Fitting a nanobody to the strands and loops of a MaoC-like domain

How can a binder grip a protein surface where threonines and charged side chains are interspersed with valines and prolines? Polar groups need partners when they lose their water, while nonpolar ones favor close cover. That was the problem posed by a MaoC-like domain-containing protein from Geodermatophilaceae. All structures and binding outcomes here were computed, and none came from an experiment.

The target sequence: MPAATVVTGVEETQALAGRTLGTSSWVEVGAERVDRFCAATGTHPPVGPAGPTVPGLLVLSLTTTLMPELLESRGFALSVNYGCDSVRFPAEMPVGGRVRCTATVDAVGVVPGGVQLALTLVFEADGQAEPACVASTVVRRYL

The starting nanobody: QVQLVESGGGLVQPGRSLRLSCAASGYTIEYYVMAWYRQAPGKQRELVASINLKGRTNYADSVKGRFTISRDNGKNTVYLQMNSLKPEDTAVYYCNVNGHDYWGQGTQVTVSS

Co-folded model of the target and the binder:
Amino acid sequence: MPAATVVTGVEETQALAGRTLGTSSWVEVGAERVDRFCAATGTHPPVGPAGPTVPGLLVLSLTTTLMPELLESRGFALSVNYGCDSVRFPAEMPVGGRVRCTATVDAVGVVPGGVQLALTLVFEADGQAEPACVASTVVRRYL
Amino acid sequence: QVQLVESGGGLVQPGRSLRLSCAASGYTIEYYVMAWYRQAPGKQRELVASINLKGRTNYADSVKGRFTISRDNGKNTVYLQMNSLKPEDTAVYYCNVNGHDYWGQGTQVTVSS
């Protein structure tokens, strides 16, 4: 099991610019998880040609579960999911399928009180040529 | 099933140019971060260049200004234009999808007078 990239403080974080942080473990997205997500958000699973599919926003939300496998930041008091510049869902994945995330650090900038990372996240669905989700996200780490 | 086929390497004199190609299958490269790595004898494989889904590129300091990564999504192919080649660029060059452990055979680039 590959270990997360570990950085401490602003300077080490800046050195991440342009680096691919690696790929997470596979996560199975089963019917129970989809049902809980849909119940919480007041909706129903999407339906594809071969049956129910995993909602794209559920896949994106797995960022919180999968990114800790890829990047551990030390020397900061606070981490904020600052936003997403873009999110796309090129292909639906079936309920019961597996997904994993690969993260690349596109840029790192200094902001007042910390750093800002721009990341490309690709959520690959097992067995598919097109990913379930691609996102350009922004994270801030404050001292 | 992912396959990556690198081509375009060869023996060239210092100062010359080469263009490497990587034909991919099993992934629709439009949606992935693509990269070129190289490995010289006795050294670790190192990142040379990467290009994300939106076309943003990153380069190793040693190749900035000389190498250009690009992609042709219609051909599902990634390129590395290598100008002003130096002996230090001698290596086997590999393309890679999204930082995965899928590696092709690579293409040898040798820069020697």
């Amino acid at each position: 099991m590959p270990a997360a990239t570990v950085v401490t403080g602003v300077e080490e974080t800046q050195a991440l610019a342009g680096r691919t942080l690696g790929t997470s473990s596979w996560v199975e997205v089963g019917a129970e998880r989809v049902d809980r997500f849909c119940a919480a958000t007041g909706t129903h699973p999407p339906v594809g040609p071969a049956g129910p599919t995993v909602p794209g926003l559920l896949v994106l939300s797995l960022t919180t579960t999968l990114m800790p496998e890829l990047l551990e930041s030390r020397g900061f008091a606070l981490s904020v999911n600052y936003g997403c510049d873009s999110v796309r869902f090129p292909a639906e994945m079936p309920v019961g399928g597996r997904v994993r995330c690969t993260a690349t650090v596109d840029a790192v900038g200094v902001v007042p009180g910390g750093v800002q990372l721009a990341l490309t996240l690709v959520f690959e669905a097992d067995g598919q040529a097109e990913p379930a989700c691609v996102a350009s996200t922004v994270v801030r780490r404050y001292l | 099933q992912v396959q990556l086929v690198e081509s375009g390497g060869g023996l060239v004199q210092p100062g010359r140019s080469l263009r490497l190609s990587c034909a991919a299958s099993g992934y629709t490269i439009e949606y992935y971060v693509m990269a070129w790595y190289r490995q010289a004898p006795g050294k670790q494989r190192e990142l040379v260049a990467s290009i994300n889904l939106k076309g943003r590129t990153n380069y190793a300091d040693s190749v900035k200004g000389r190498f250009t990564i690009s992609r042709d999504n219609g051909k599902n192919t990634v390129y590395l234009q290598m100008n002003s080649l130096k002996p230090e660029d001698t290596a086997v060059y590999y393309c890679n999808v999204n930082g995965h452990d899928y590696w092709g055979q690579g293409t040898q680039v040798t820069v020697s007078s």

Numbering runs sequentially along each chain, without an antibody scheme. The binder's CDR1 lay against the target's E124 and the loop around A129, CDR2 reached G18, D106 and V134, and CDR3 met T102 and E124. This design was the first baseline, the best so far, on which new swaps were made and judged.

Trial 1 combined T28→S in CDR1 with N98→D in CDR3. The binder's T28 shared a backbone hydrogen bond with target A129, while N98 grazed T20 and T102. Our calculations indicated that the pair strongly disfavored complex formation. No reliable pose emerged, so neither swap could be singled out, and both were dropped.

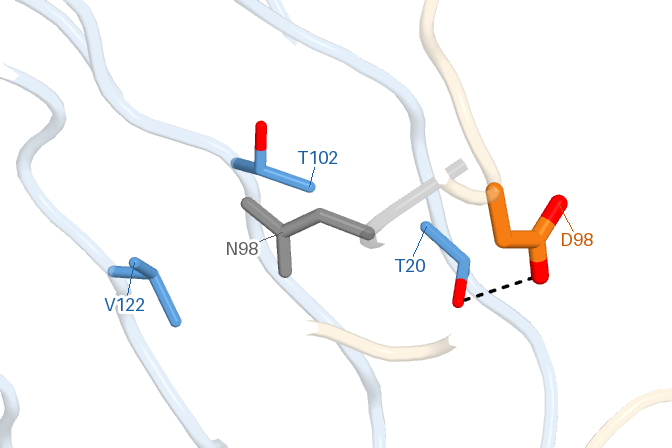
N98→D with target T20, T102 and V122; close-ups show the old side chain in gray, the new in orange and target residues in blue. Here and below, any dashes link polar atoms that lie close in one sampled model; the text counts only contacts that most of the models share.

Trial 2 made S50→D in CDR2, where serine had only brushed target G18. Predicted affinity was maintained. Aspartate just reached T20, and elsewhere the binder's K54 gained a salt bridge to D106 while H100 lost its bond to T102. Gains and losses may have balanced, and serine stayed.

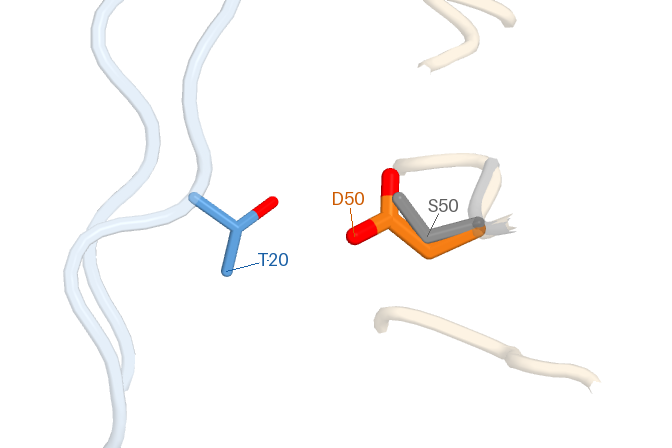
S50→D beside target T20, with the old binder laid onto the new pose.

Trial 3 made Y31→W in CDR1, where tyrosine rested on target P90, E130 and P131. Per the model, the swap probably enhanced recognition. Tryptophan kept those partners and added R88 and V134, suggesting that its broader ring covered more of this patch of prolines and other side-chain carbon. The variant became the baseline.

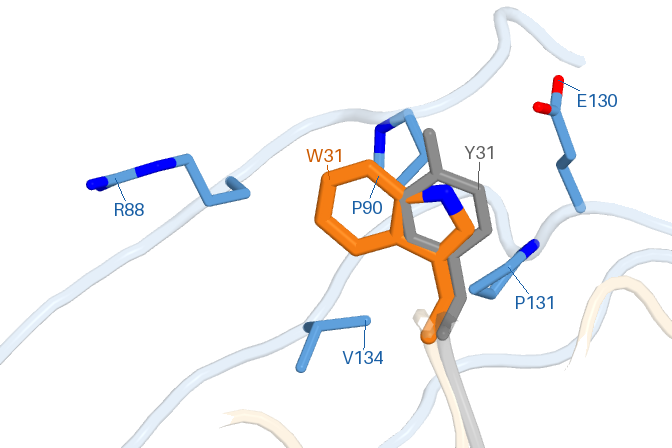
Y31→W with target R88, P90, E130, P131 and V134.

Trial 4 paired L53→I in CDR2 with N98→E. Leucine lay against target V134; in this baseline, N98 touched T102 and hydrogen-bonded to T104 and, through backbone, to T20. Computed binding came out weaker. Isoleucine still met V134, but glutamate merely leaned on T20. A charge left without the old hydrogen bonds may have been costly, though the swaps were not separated. Neither was kept.

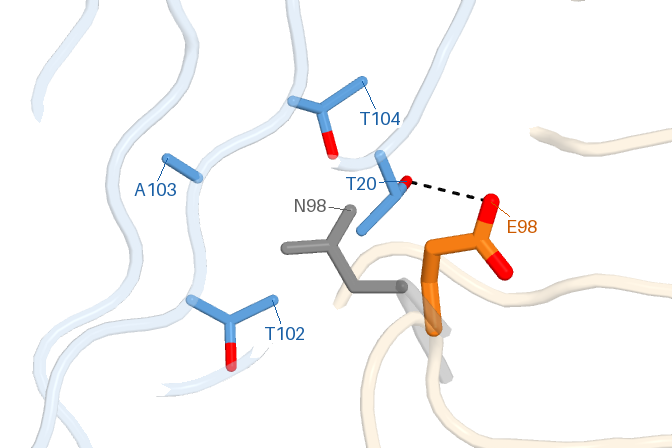
N98→E with target T20, T102, A103 and T104.

Trial 5 replaced two glycines, with G26→S in CDR1 and G99→K in CDR3. The first had skimmed target Q128 and A129, the second T20. With both in place, predicted binding was about the same. Serine remained peripheral and lysine bonded to the T20 backbone, but lost packing at the binder's W31 and V33 perhaps offset that. The baseline stood.

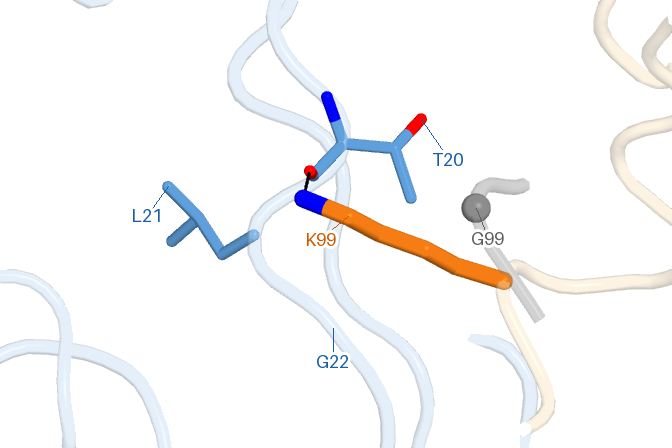
G99→K with target T20, L21 and G22.

Trial 6 made Y27→W and Y32→I in CDR1. Y27 packed against and hydrogen-bonded to target E124; Y32 covered V122 and P131 and bonded to the A129 backbone. Of the two designs, the baseline was by far the better predicted binder. The variant had no dependable pose. Both hydroxyls and one ring were gone, plausibly undermining this loop's grip.

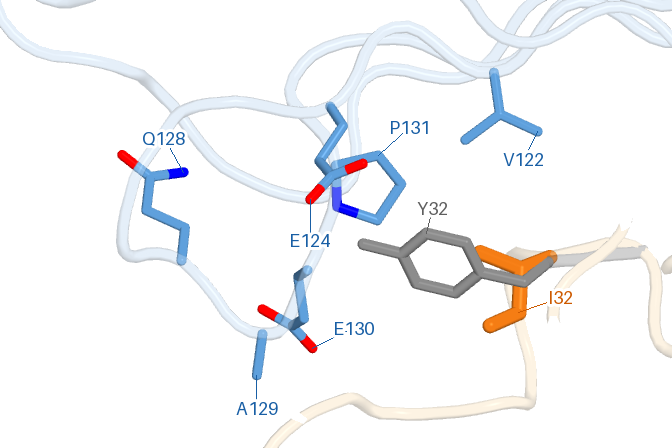
Y32→I near target V122, E124, A129 and P131, with the variant laid onto the earlier pose.

Trial 7 made L53→S, shortening the side chain that lay on target V134. Our calculations indicated that this was neutral toward complex formation. Serine hardly reached V134, while the binder's N52 gained a hydrogen bond to D106. The leucine's packing was apparently dispensable, but the baseline was unchanged.

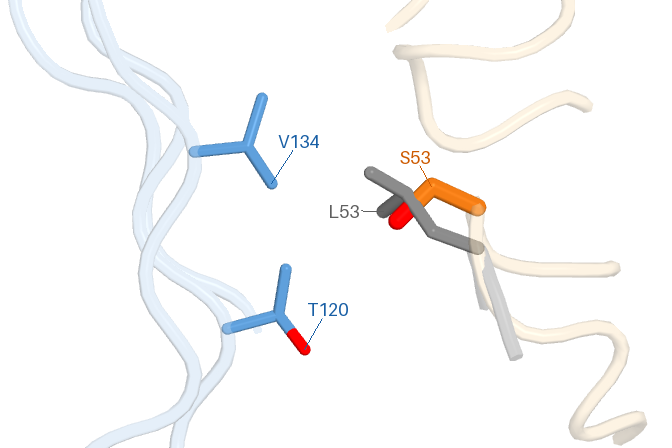
L53→S with target T120 and V134.

Trial 8 combined Y27→H and T28→D. Tyrosine bonded to target E124, while threonine held the A129 backbone and touched E130. Modelled affinity held level. Histidine preserved the E124 bond, which may have been the important part. Aspartate lost the A129 bond and sat near the like-charged E130, with no evident net cost. Neither was adopted.

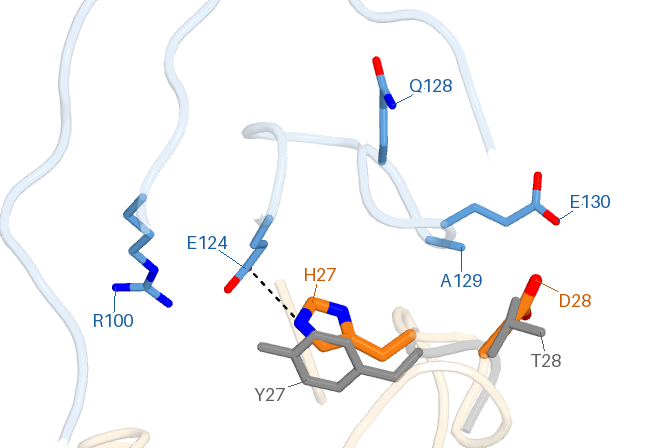
Y27→H and T28→D with target R100, E124, Q128, A129 and E130.

Trial 9 joined W31→A to S50→K. Tryptophan spanned the target patch from R88 to V134, and serine was barely in contact with G18. Per the model, the pair probably impaired recognition severely, and it was discarded. No pose could be trusted. A methyl could hardly replace the ring, although the lysine may also have contributed.

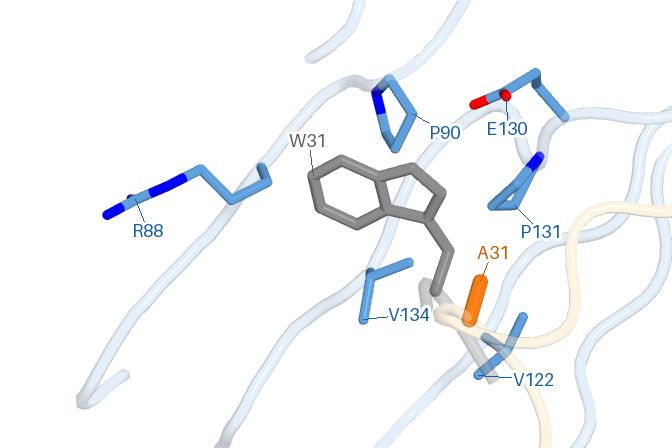
W31→A with target R88, P90, V122, E130, P131 and V134.

Trial 10 made W31→H and Y32→K, changing the neighboring rings that covered target P90, V122 and P131. Computed binding came out far weaker, so the baseline remained. The pose was again unresolved. A smaller, more polar ring and a flexible cation were presumably poor cover for prolines and valine.

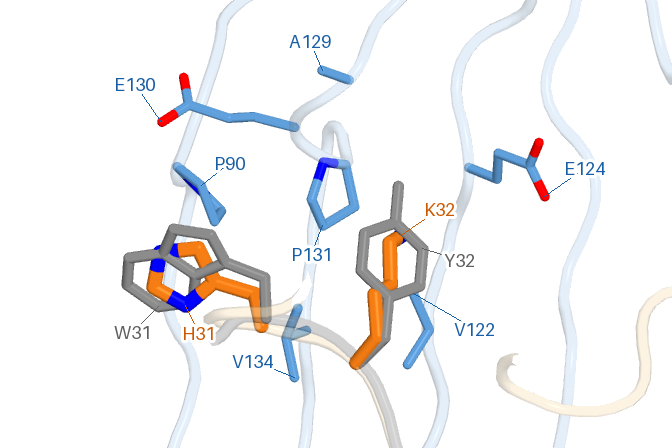
W31→H and Y32→K near target P90, V122, P131 and V134, with the variant laid onto the earlier pose.

Trial 11 combined L53→S with N98→F. Leucine contacted target V134, and asparagine engaged T20, T102 and T104. With these in place, predicted binding was stronger, and both entered the baseline. Phenylalanine lay on T20 and G22, serine skimmed T120 and V134, and the binder's Y32 added packing on E124 and A129. Since L53→S alone had been neutral, phenylalanine was the likelier cause, perhaps because glycine leaves backbone exposed for a flat ring.

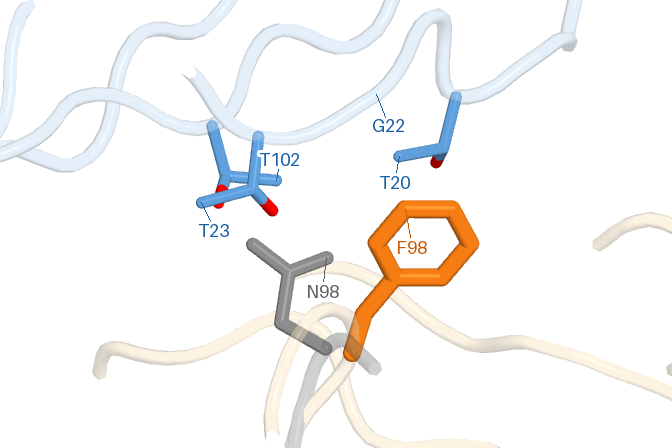
N98→F with target T20, G22, T23 and T102, with the old binder laid onto the new pose.

Trial 12 made N58→R in CDR2, where asparagine sat against target G18. Between baseline and variant, the model favored the baseline by a wide margin. Arginine bonded to the A17 backbone but also pressed against R19, and repulsion between the two positive charges likely outweighed the new bond.

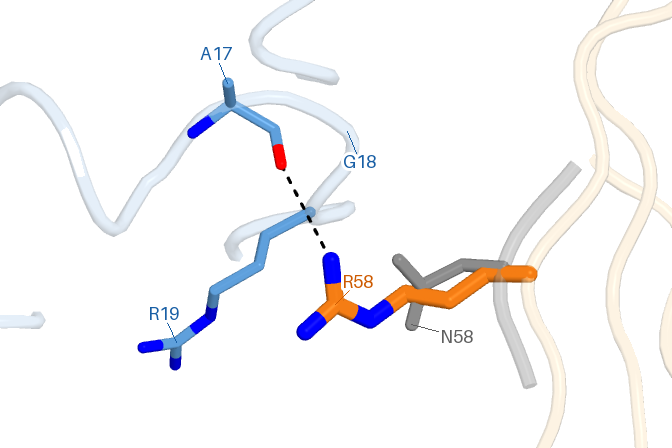
N58→R with target A17, G18 and R19.

Trial 13 made T28→N, at the residue whose backbone bonded to target A129. Our calculations indicated no real effect on complex formation. Asparagine bonded to E130 instead, seemingly an even exchange, and threonine was retained.

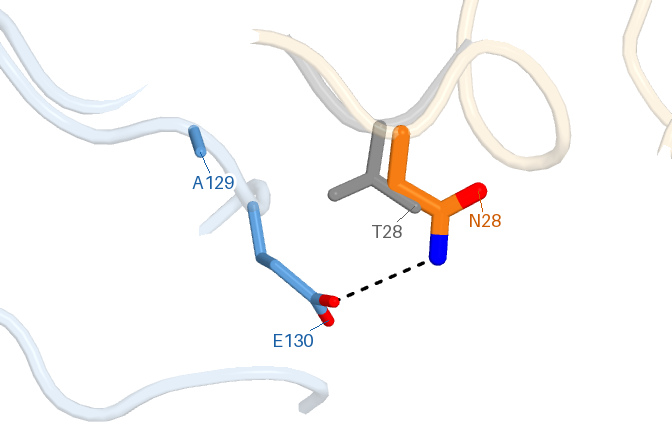
T28→N with target A129 and E130.

Trial 14 made K54→F and N58→Y in CDR2. Lysine formed a salt bridge with target D106 and a hydrogen bond with S136; asparagine touched G18. Predicted affinity decreased, and the pair was set aside. Phenylalanine packed across S86, R88 and V134 to S136, and tyrosine on A17 and G18. Yet lysine's polar bonds vanished, as did those of the binder's Y27 and T28, so the added packing may have come at the expense of the overall fit.

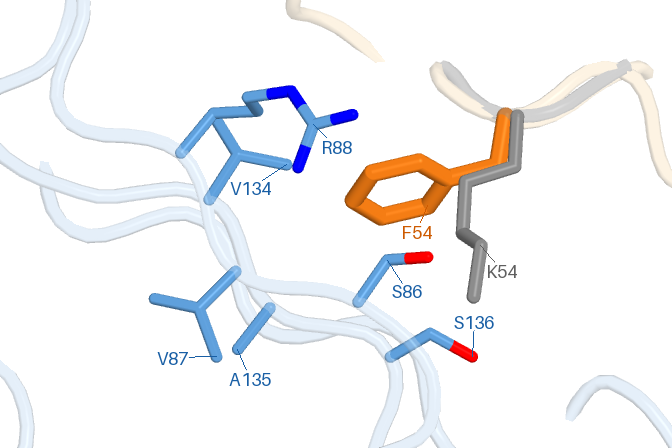
K54→F with target S86, R88, V134 and S136, with the old binder laid onto the new pose.

Trial 15 made K54→N and R56→T in CDR2. Lysine engaged target D106 and S136, while arginine lay on G18 and bonded to the D106 backbone. Per the model, the pair probably improved recognition, and it became the baseline. Asparagine hydrogen-bonded to D106, T120 and S136; threonine bonded to D106 and packed against it, G18 and T104. Short, neutral polar groups seemed to fit more closely than long cations, though the credit could not be divided.

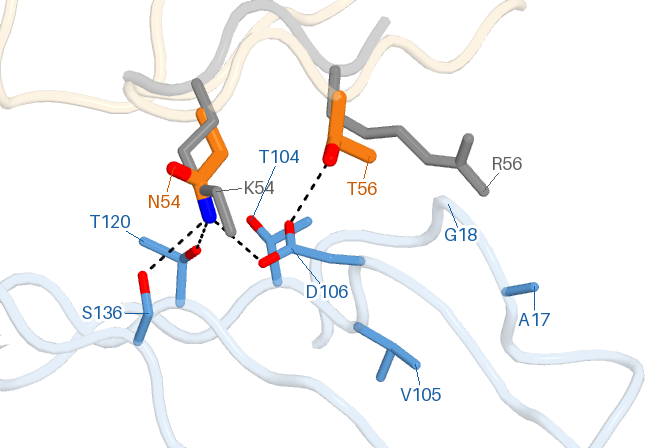
K54→N and R56→T with target G18, T104, D106, T120 and S136.

Trial 16 paired T56→S with F98→E. Threonine contacted target G18, T104 and D106, and phenylalanine covered T20 and G22. Computed binding came out much weaker, and both were rejected. Serine held no lasting contact, suggesting that threonine's methyl had helped seat it. Glutamate retained only T20, probably a poor substitute for the ring.

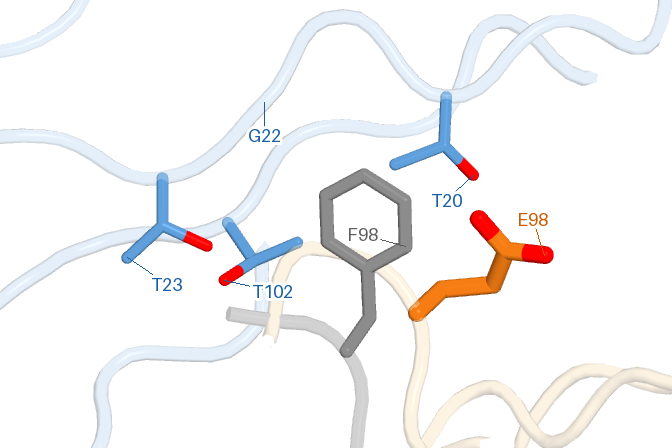
F98→E with target T20, G22, T23 and T102.

Trial 17 made N54→E and T56→L. Both old residues hydrogen-bonded to target D106, and asparagine also to T120 and S136. With these swaps in place, predicted binding was far below the baseline's. Glutamate bonded only to S86, perhaps repelled by D106, while leucine touched D106 without a donor to offer it. Neither was carried forward.

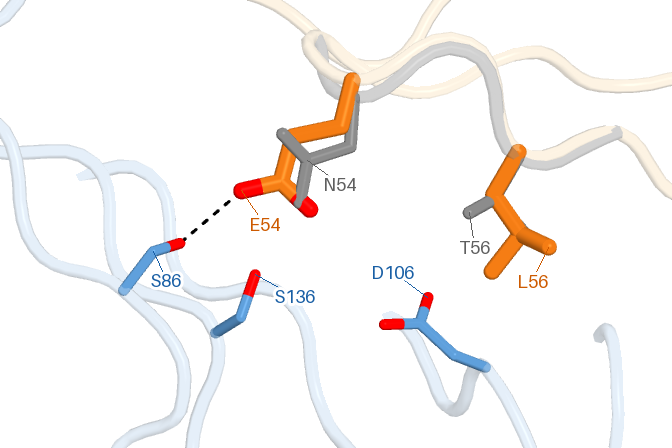
N54→E and T56→L with target S86, D106 and S136, with the old binder laid onto the new pose.

The best design was therefore that of trial 15, carrying Y31→W, L53→S, K54→N, R56→T and N98→F. It had a confidently modelled interface and was predicted to bind far better than the start.

Its sequence: QVQLVESGGGLVQPGRSLRLSCAASGYTIEWYVMAWYRQAPGKQRELVASINSNGTTNYADSVKGRFTISRDNGKNTVYLQMNSLKPEDTAVYYCNVFGHDYWGQGTQVTVSS

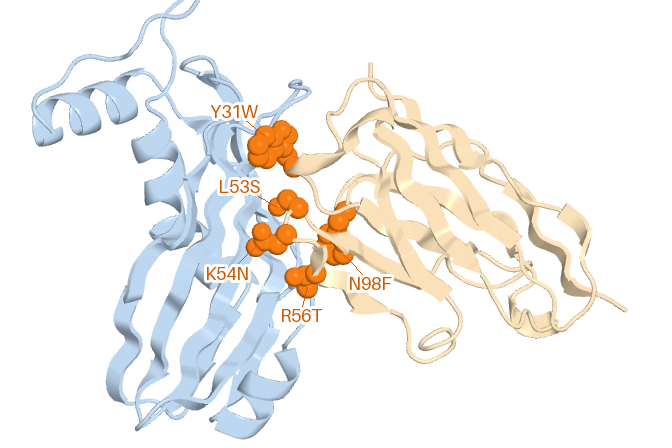
The final complex, with the target pale blue, the binder pale orange and side chains differing from the start as orange spheres.

So what did this target want? The predictions favored large aromatics at binder positions 31 and 32, over the target's P90, V122, P131 and V134, and a ring at 98, over T20 and G22. They favored short, neutral hydrogen-bonding side chains around target D106, with asparagine at binder position 54 and threonine at 56. Target E124 was served by the binder's Y27 and H100, with histidine also tolerated at 27. Binder positions 26, 28, 50, 53 and 99 accepted some changes without predicted gain.

The clearest thing to avoid was arginine at binder position 58, beside target R19. The other warnings came from paired swaps and were less certain: shrinking the rings at 31 and 32, placing an acid at 98 or 54, and giving up the bonds to D106 in exchange for nonpolar bulk.